Target: snaclec jerdonibitin subunit alpha, from Protobothrops jerdonii.

Target sequence: DCPFDWSSFRQYCYRVFKQLKTWEDAERFCSEQVKGARLVSIESYREAVFVAQLLSENIKATKSHVWIGLSVENKGQQCSSKWSDGSSVSYENLVKPFSKKCFVLKKESEFHKWFNVYCGQQHLFMCKFLRPR

Starting nanobody, numbered sequentially along the chain: QLQLQESGPGLVKPSETLSLTCTVSGGSIDTLRVLWSWIRQPPGKGLEWIGHILLPAGPYYNPSLENRVTISVDTSKNQFSLKLSSVTAADTAVYYCARARLRRGGGVTPDYRGQGTLVTVSS

Predicted complex (target, then binder):
Amino acid sequence: DCPFDWSSFRQYCYRVFKQLKTWEDAERFCSEQVKGARLVSIESYREAVFVAQLLSENIKATKSHVWIGLSVENKGQQCSSKWSDGSSVSYENLVKPFSKKCFVLKKESEFHKWFNVYCGQQHLFMCKFLRPR
Amino acid sequence: QLQLQESGPGLVKPSETLSLTCTVSGGSIDTLRVLWSWIRQPPGKGLEWIGHILLPAGPYYNPSLENRVTISVDTSKNQFSLKLSSVTAADTAVYYCARARLRRGGGVTPDYRGQGTLVTVSS
Repeated sequence: DCPFDWSSFRQYCYRVFKQLKTWEDAERFCSEQVKGARLVSIESYREAVFVAQLLSENIKATKSHVWIGLSVENKGQQCSSKWSDGSSVSYENLVKPFSKKCFVLKKESEFHKWFNVYCGQQHLFMCKFLRPR
Repeated sequence: QLQLQESGPGLVKPSETLSLTCTVSGGSIDTLRVLWSWIRQPPGKGLEWIGHILLPAGPYYNPSLENRVTISVDTSKNQFSLKLSSVTAADTAVYYCARARLRRGGGVTPDYRGQGTLVTVSS
């Protein structure tokens, strides 16, 4: 069901790319490979284990870092800043400590911890898309 | 359906450690892509973000408080906690625990907040 060179987990297909790109360029690259593909989002611990194992199998260099599809930067999007009780909260106060707006996985954590880094750095990356059908 | 409830002493002496626990019910604390947060509102002032924890990444703290703050998680009890050391009268506030989601397109979307608990720092 997944394309050649893509690995399957549940309803998704995954692939590691070893080109170094900024977060934004990696995200665009994923969308250019397969319609609907984006940088890997890790939604569960079972998926995290699968992703870590796939990265360990594909990446041998100890200083290789891998983008994940998580950015706290809100480019042009207006977000609700209200809690469930309707009270307001300053959006800036919630994002202010994320001065480095993007996240990578690192081999030294066996690709399990998420490290906050600047989005303009260049790293390897993993793409993910929903398998057709 | 998810609910957050703060608990802990309402009165703390100066120079001691303020310690609060947030109990999460109606959902699991062991959830990815969410921020388990502490915020406070001093009397007559706006909300101040204290810090949060993103479980796979660890805690992040307000730089103005970071040398006095510890946020930790106990997944077995479905709780997360705040410790704020060396308190003064300036730390008197209503303290809230909260959850916010990290959105795929970027940004942080608050979704749940506790009712808050007043902590007074007084001799």

Every structure and binding outcome here comes from computational prediction rather than measurement.

## Variant 1

Q: Binder Gly107 grazes target Ser71, and the Asp111 backbone hydrogen-bonds to target Ser84. How does p.Gly107Met + p.Asp111Trp, in CDR3, compare with the start?

A: It is predicted to bind far worse, so the start remains the working design. No reliable pose emerges; two bulky side chains may not fit this loop.

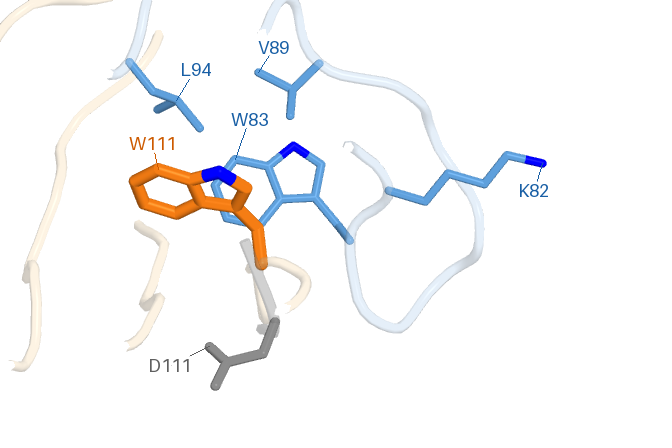
p.Asp111Trp overlaid on the earlier pose, with the old side chain gray, the new one orange, and target residues including Trp83 blue. Only one of the repeated predictions is pictured each time, with dashes for its possible hydrogen bonds; the discussion ignores those that don't recur across predictions.

## Variant 2

Q: Binder Arg104 lightly touches target Glu27, Arg38, Ser41 and Gly69. Does p.Arg104Leu help or harm binding?

A: It helps, by prediction, and joins the working design. Leucine only brushes target Arg38, Ser41 and Glu43, while binder Tyr60 gains contact with target Lys100. Removing a positive charge near Arg38 may relieve repulsion.

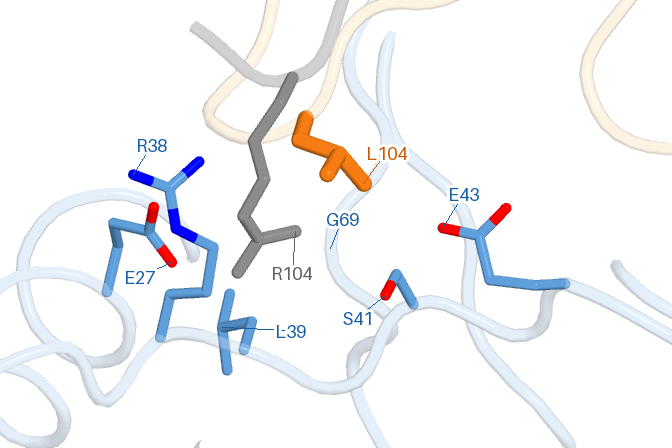
p.Arg104Leu beside target Glu27, Arg38 and Glu43.

## Variant 3

Q: Binder Pro56 in CDR2 rests against target Trp114, their backbones hydrogen-bonded, and Arg99 grazes target Trp83. What is p.Pro56Arg + p.Arg99Lys likely to do?

A: Diminish predicted binding, so it is dropped. Both new residues keep the old contacts, leaving the loss unexplained.

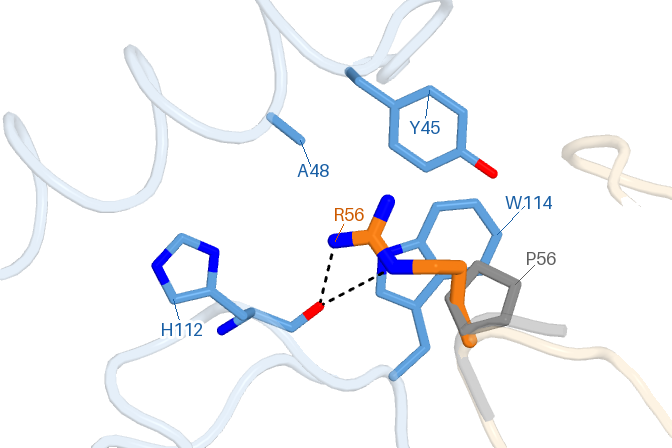
p.Pro56Arg near target Tyr45 and Trp114.

## Variant 4

Q: Binder Leu102 lies against target Leu70, Val72 and Phe103, and Asp111 shares a backbone hydrogen bond with target Ser84. Should p.Leu102Tyr + p.Asp111Asn change binding?

A: Yes, greatly for the worse in the model, and it is discarded. No dependable pose forms. Tyrosine might crowd the hydrophobic patch, or the loop might need aspartate.

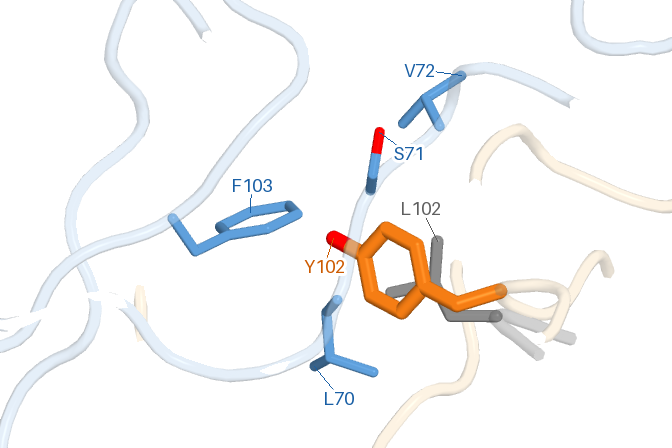
p.Leu102Tyr overlaid on the earlier pose, near target Leu70, Val72 and Phe103.

## Variant 5

Q: Binder Arg99 skims target Trp83, while Pro110 sits against target Ser81 and Trp83. How does p.Arg99Tyr + p.Pro110His compare with the working design?

A: It is predicted to fall far short and is rejected. With no trustworthy pose, crowding around target Trp83 is only a guess.

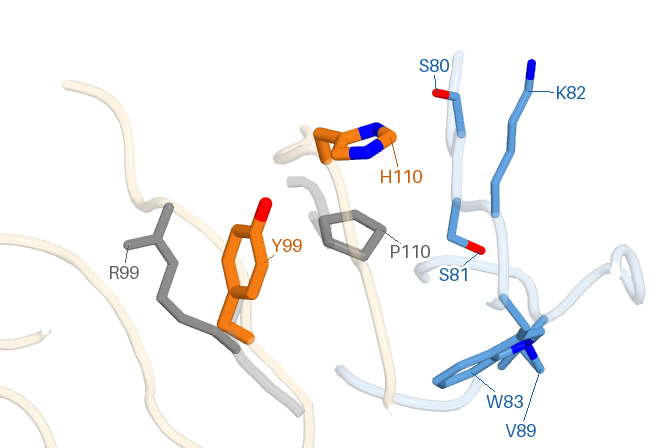
p.Arg99Tyr + p.Pro110His near target Ser81 and Trp83.

## Variant 6

Q: Binder Arg103 brushes target Gly69 and Leu70, and Leu104 brushes target Arg38, Ser41 and Glu43. Does p.Arg103Ser + p.Leu104Arg help or harm?

A: It badly harms predicted binding and is dropped. The pose shifts, and Ser103 grazes target Ser71. The restored Arg104 forms a salt bridge with target Glu27 but sits close to target Arg38. Repulsion there would fit variant 2, though Ser103 may contribute.

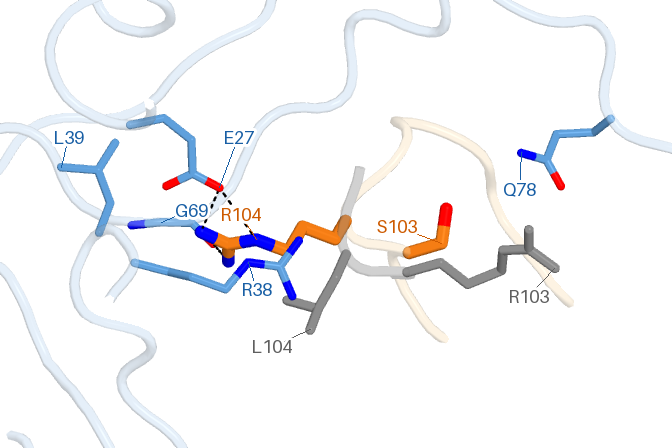
p.Arg103Ser + p.Leu104Arg near target Glu27 and Arg38, with the old binder overlaid on the new pose.

## Variant 7

Q: Binder Gly105 lightly meets target Trp23, Glu27, Arg38 and Gly69, and Asp111 has its backbone bond to target Ser84. What is p.Gly105Ala + p.Asp111Ser likely to do?

A: Sharply diminish predicted binding, so neither mutation stays. Again a variant lacking Asp111 has no reliable pose. The aspartate may support the loop's shape, although it is not changed alone.

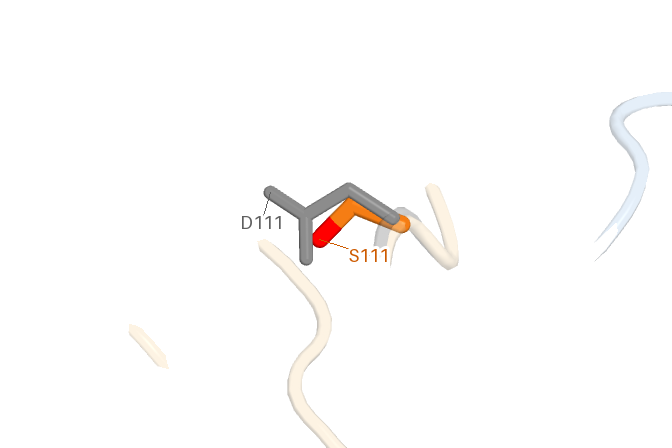
p.Asp111Ser, with no target residue close enough to draw.

## Variant 8

Q: Binder Pro56 contacts target Trp114, and Gly106 skims target Trp23, Gly69, Ser71 and Glu73. Should p.Pro56Arg + p.Gly106Val leave binding intact?

A: No, predicted binding is far worse, and the pair is discarded. No convincing pose results. Arg56 also appears in unfavorable variant 3, and valine may restrict a turn that glycine allows.

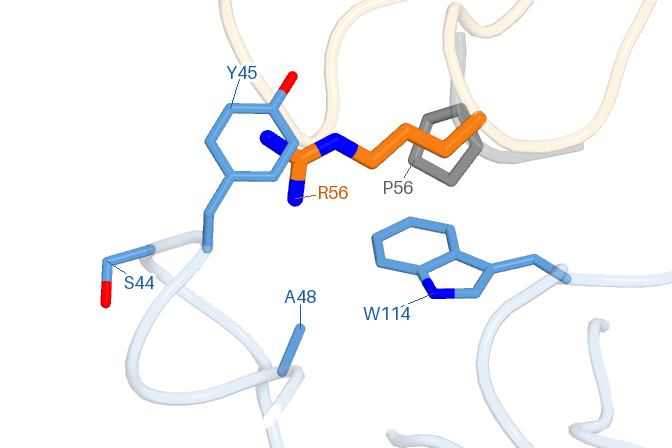
p.Pro56Arg overlaid on the earlier pose, near target Tyr45 and Trp114.

## Variant 9

Q: Binder Leu104 and Gly105 make only glancing contacts around target Arg38. How does p.Leu104His + p.Gly105Arg compare with the working design?

A: It is predicted to outperform it, and both mutations carry forward. In a shifted pose, His104 nestles against target Trp23, Arg38, Leu39 and Gly69, hydrogen-bonding to Glu27 and the backbones of Gly69 and Ser71. Binder Arg105 lies on target Trp23 and forms a salt bridge with Glu24, despite nearby Arg38.

Mostly neutral histidine plausibly supplies polar bonds without repulsion, while arginine reaches an acidic partner. Neither mutation can take sole credit.

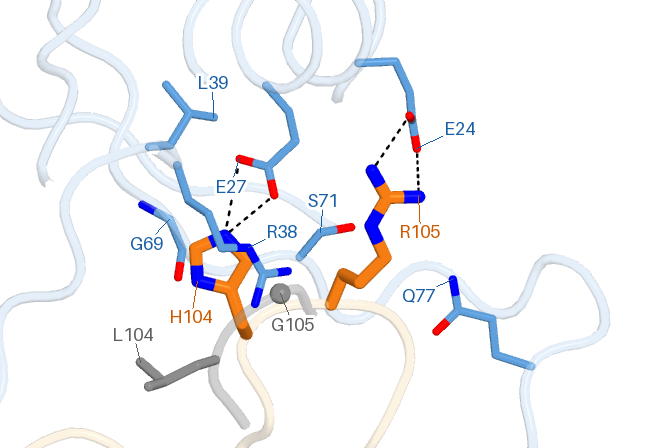
p.Leu104His + p.Gly105Arg among target Glu24, Glu27, Arg38 and Ser71.

## Variant 10

Q: Binder Asp30 in CDR1 touches and hydrogen-bonds to target Tyr45, and Arg103 grazes target Leu70 and Ser71. Does p.Asp30Leu + p.Arg103Tyr help or harm?

A: Neither, really, by prediction, so the working design stands. Leu30 keeps the packing without the hydrogen bond, and Tyr103 remains peripheral. The bond appears dispensable.

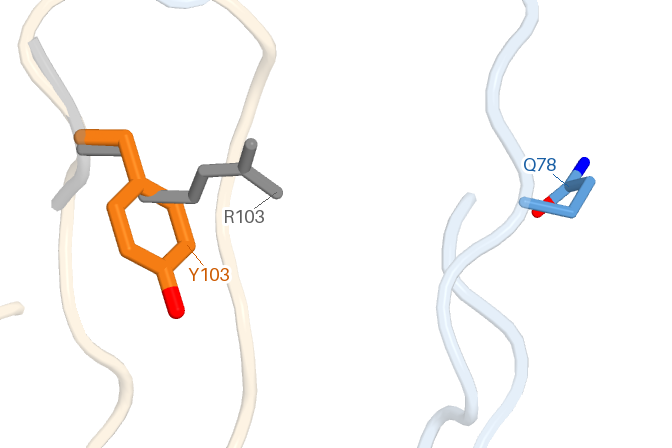
p.Arg103Tyr beside target Gln78.

## Variant 11

Q: Binder Asp30 still leans on and hydrogen-bonds to target Tyr45. What is p.Asp30Asn likely to do?

A: Essentially nothing to predicted binding, and it is not adopted. Asparagine preserves both interactions, suggesting that the charge is unnecessary.

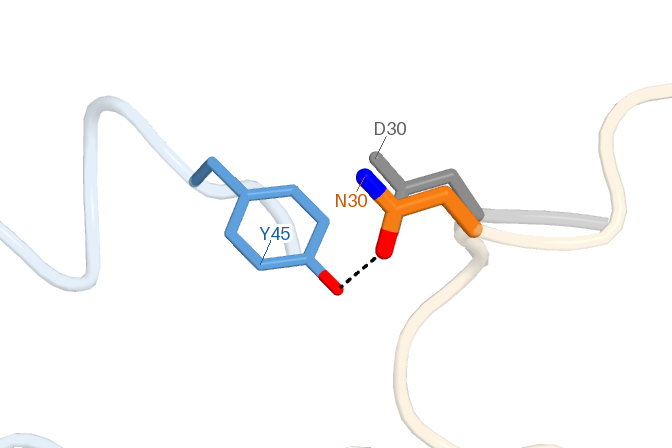
p.Asp30Asn beside target Tyr45.

## Variant 12

Q: Binder Pro56 contacts target Trp114, while Tyr60 lies against target Pro97, Phe98 and Asn116. Should p.Pro56Ala + p.Tyr60Asn change binding?

A: Yes, for the better in the model, and both join the working design. Ala56 retains the packing and backbone bond with Trp114, while Asn60 keeps only Pro97. Binder Leu32 gains a backbone bond to target Glu43, and binder Arg33 trades target Trp114 for Ser41 and Ile42. Smaller CDR2 residues may let CDR1 settle more favorably.

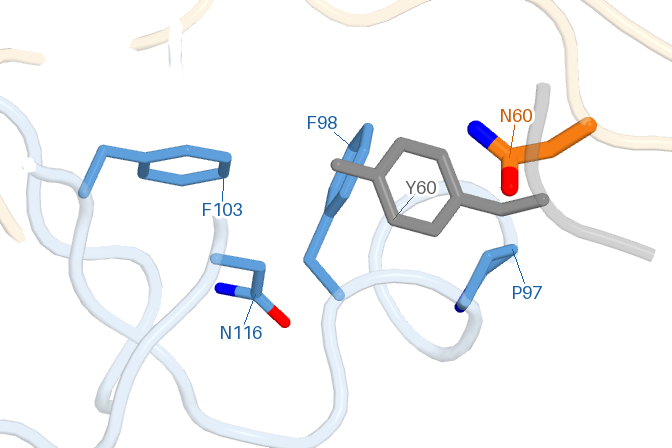
p.Tyr60Asn near target Pro97, Phe98 and Asn116.

## Variant 13

Q: Binder Arg33 forms a salt bridge with target Glu43 and a hydrogen bond to the Gly69 backbone, while His104 contacts target Trp23, Glu27 and Arg38. How does p.Arg33Ser + p.His104Arg compare with the working design?

A: It is predicted to underperform and is dropped. Ser33 only hydrogen-bonds to the target Ile42 backbone. Arg104 pairs with Glu27 but loses Trp23 and brings positive charge near Arg38. Either that repulsion or the lost Glu43 bridge could be responsible.

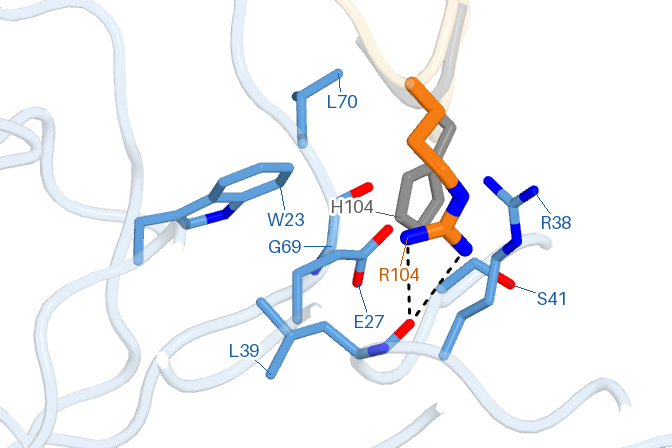
p.His104Arg among target Trp23, Glu27 and Arg38.

## Variant 14

Q: Binder Thr31 scarcely reaches target Glu43. Does p.Thr31Arg help or harm?

A: Neither, as computed, so threonine stays. Arginine also just grazes Glu43, without a salt bridge; a nearby opposite charge seems insufficient.

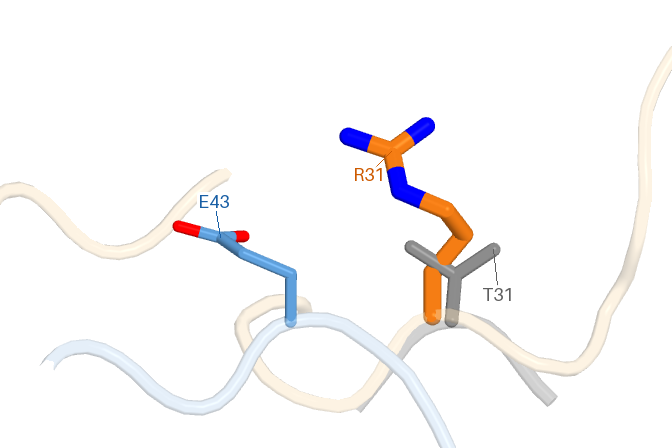
p.Thr31Arg beside target Glu43.

## Variant 15

Q: Binder Thr109 has no lasting target contact. What is p.Thr109Ser likely to do?

A: Leave predicted binding about the same, and it is not kept. Serine makes no stable contact either, which probably explains the tolerance.

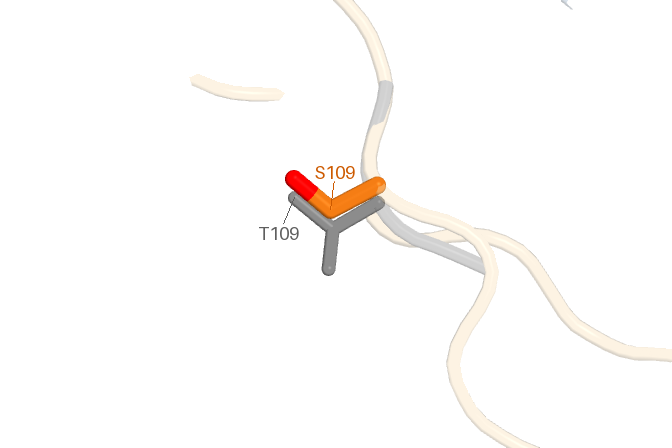
p.Thr109Ser, with no target residue close enough to draw.

## Variant 16

Q: Binder Arg105 rests on target Trp23 and pairs with Glu24, while Pro110 touches target Ser81. Should p.Arg105Leu + p.Pro110Met leave binding intact?

A: No, modelled binding worsens, and the pair is rejected. Packing against Trp23 and Ser81 survives, but the Glu24 salt bridge disappears. Losing that bridge or proline's rigidity may be the cause.

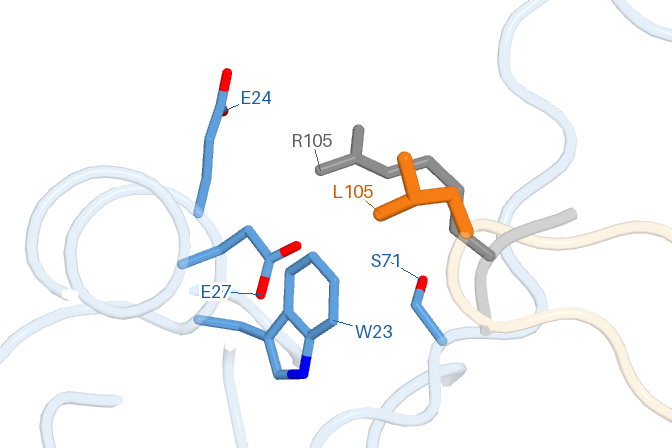
p.Arg105Leu near target Trp23 and Glu24.

## What this target wants

The best design carries p.Pro56Ala + p.Tyr60Asn + p.Arg104His + p.Gly105Arg. It has a confidently modelled interface and is predicted to bind far better than the start.

Final sequence: QLQLQESGPGLVKPSETLSLTCTVSGGSIDTLRVLWSWIRQPPGKGLEWIGHILLAAGPNYNPSLENRVTISVDTSKNQFSLKLSSVTAADTAVYYCARARLRHRGGVTPDYRGQGTLVTVSS

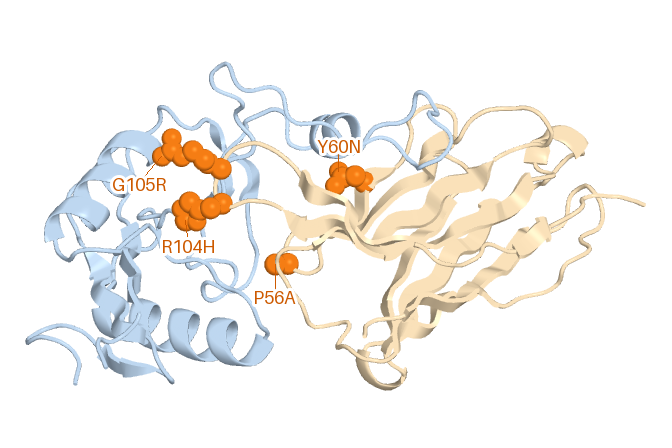
The final complex, with the target pale blue, the binder pale orange and the changed side chains as orange spheres.

In CDR3, the predictions favor a neutral, hydrogen-bonding histidine at 104 beside target Glu27 and Arg38, together with arginine at 105 reaching target Glu24. In CDR1, they favor keeping Arg33 paired with target Glu43, and in CDR2, the smaller Ala56 and Asn60 together. Hydrophobic binder residues complete the modelled interface, including Leu32 and Leu54 on target Trp114, Ile39 on target Trp83, and Leu102 on target Leu70. Binder positions 30, 31 and 109 tolerate the substitutions tried.

The predictions disfavor arginine at binder positions 56 and 104, replacing Pro110 or Asp111, and adding bulk at Leu102, Gly106 or Gly107. Apart from Arg104, these cautions rest entirely on paired mutations, so individual blame remains uncertain.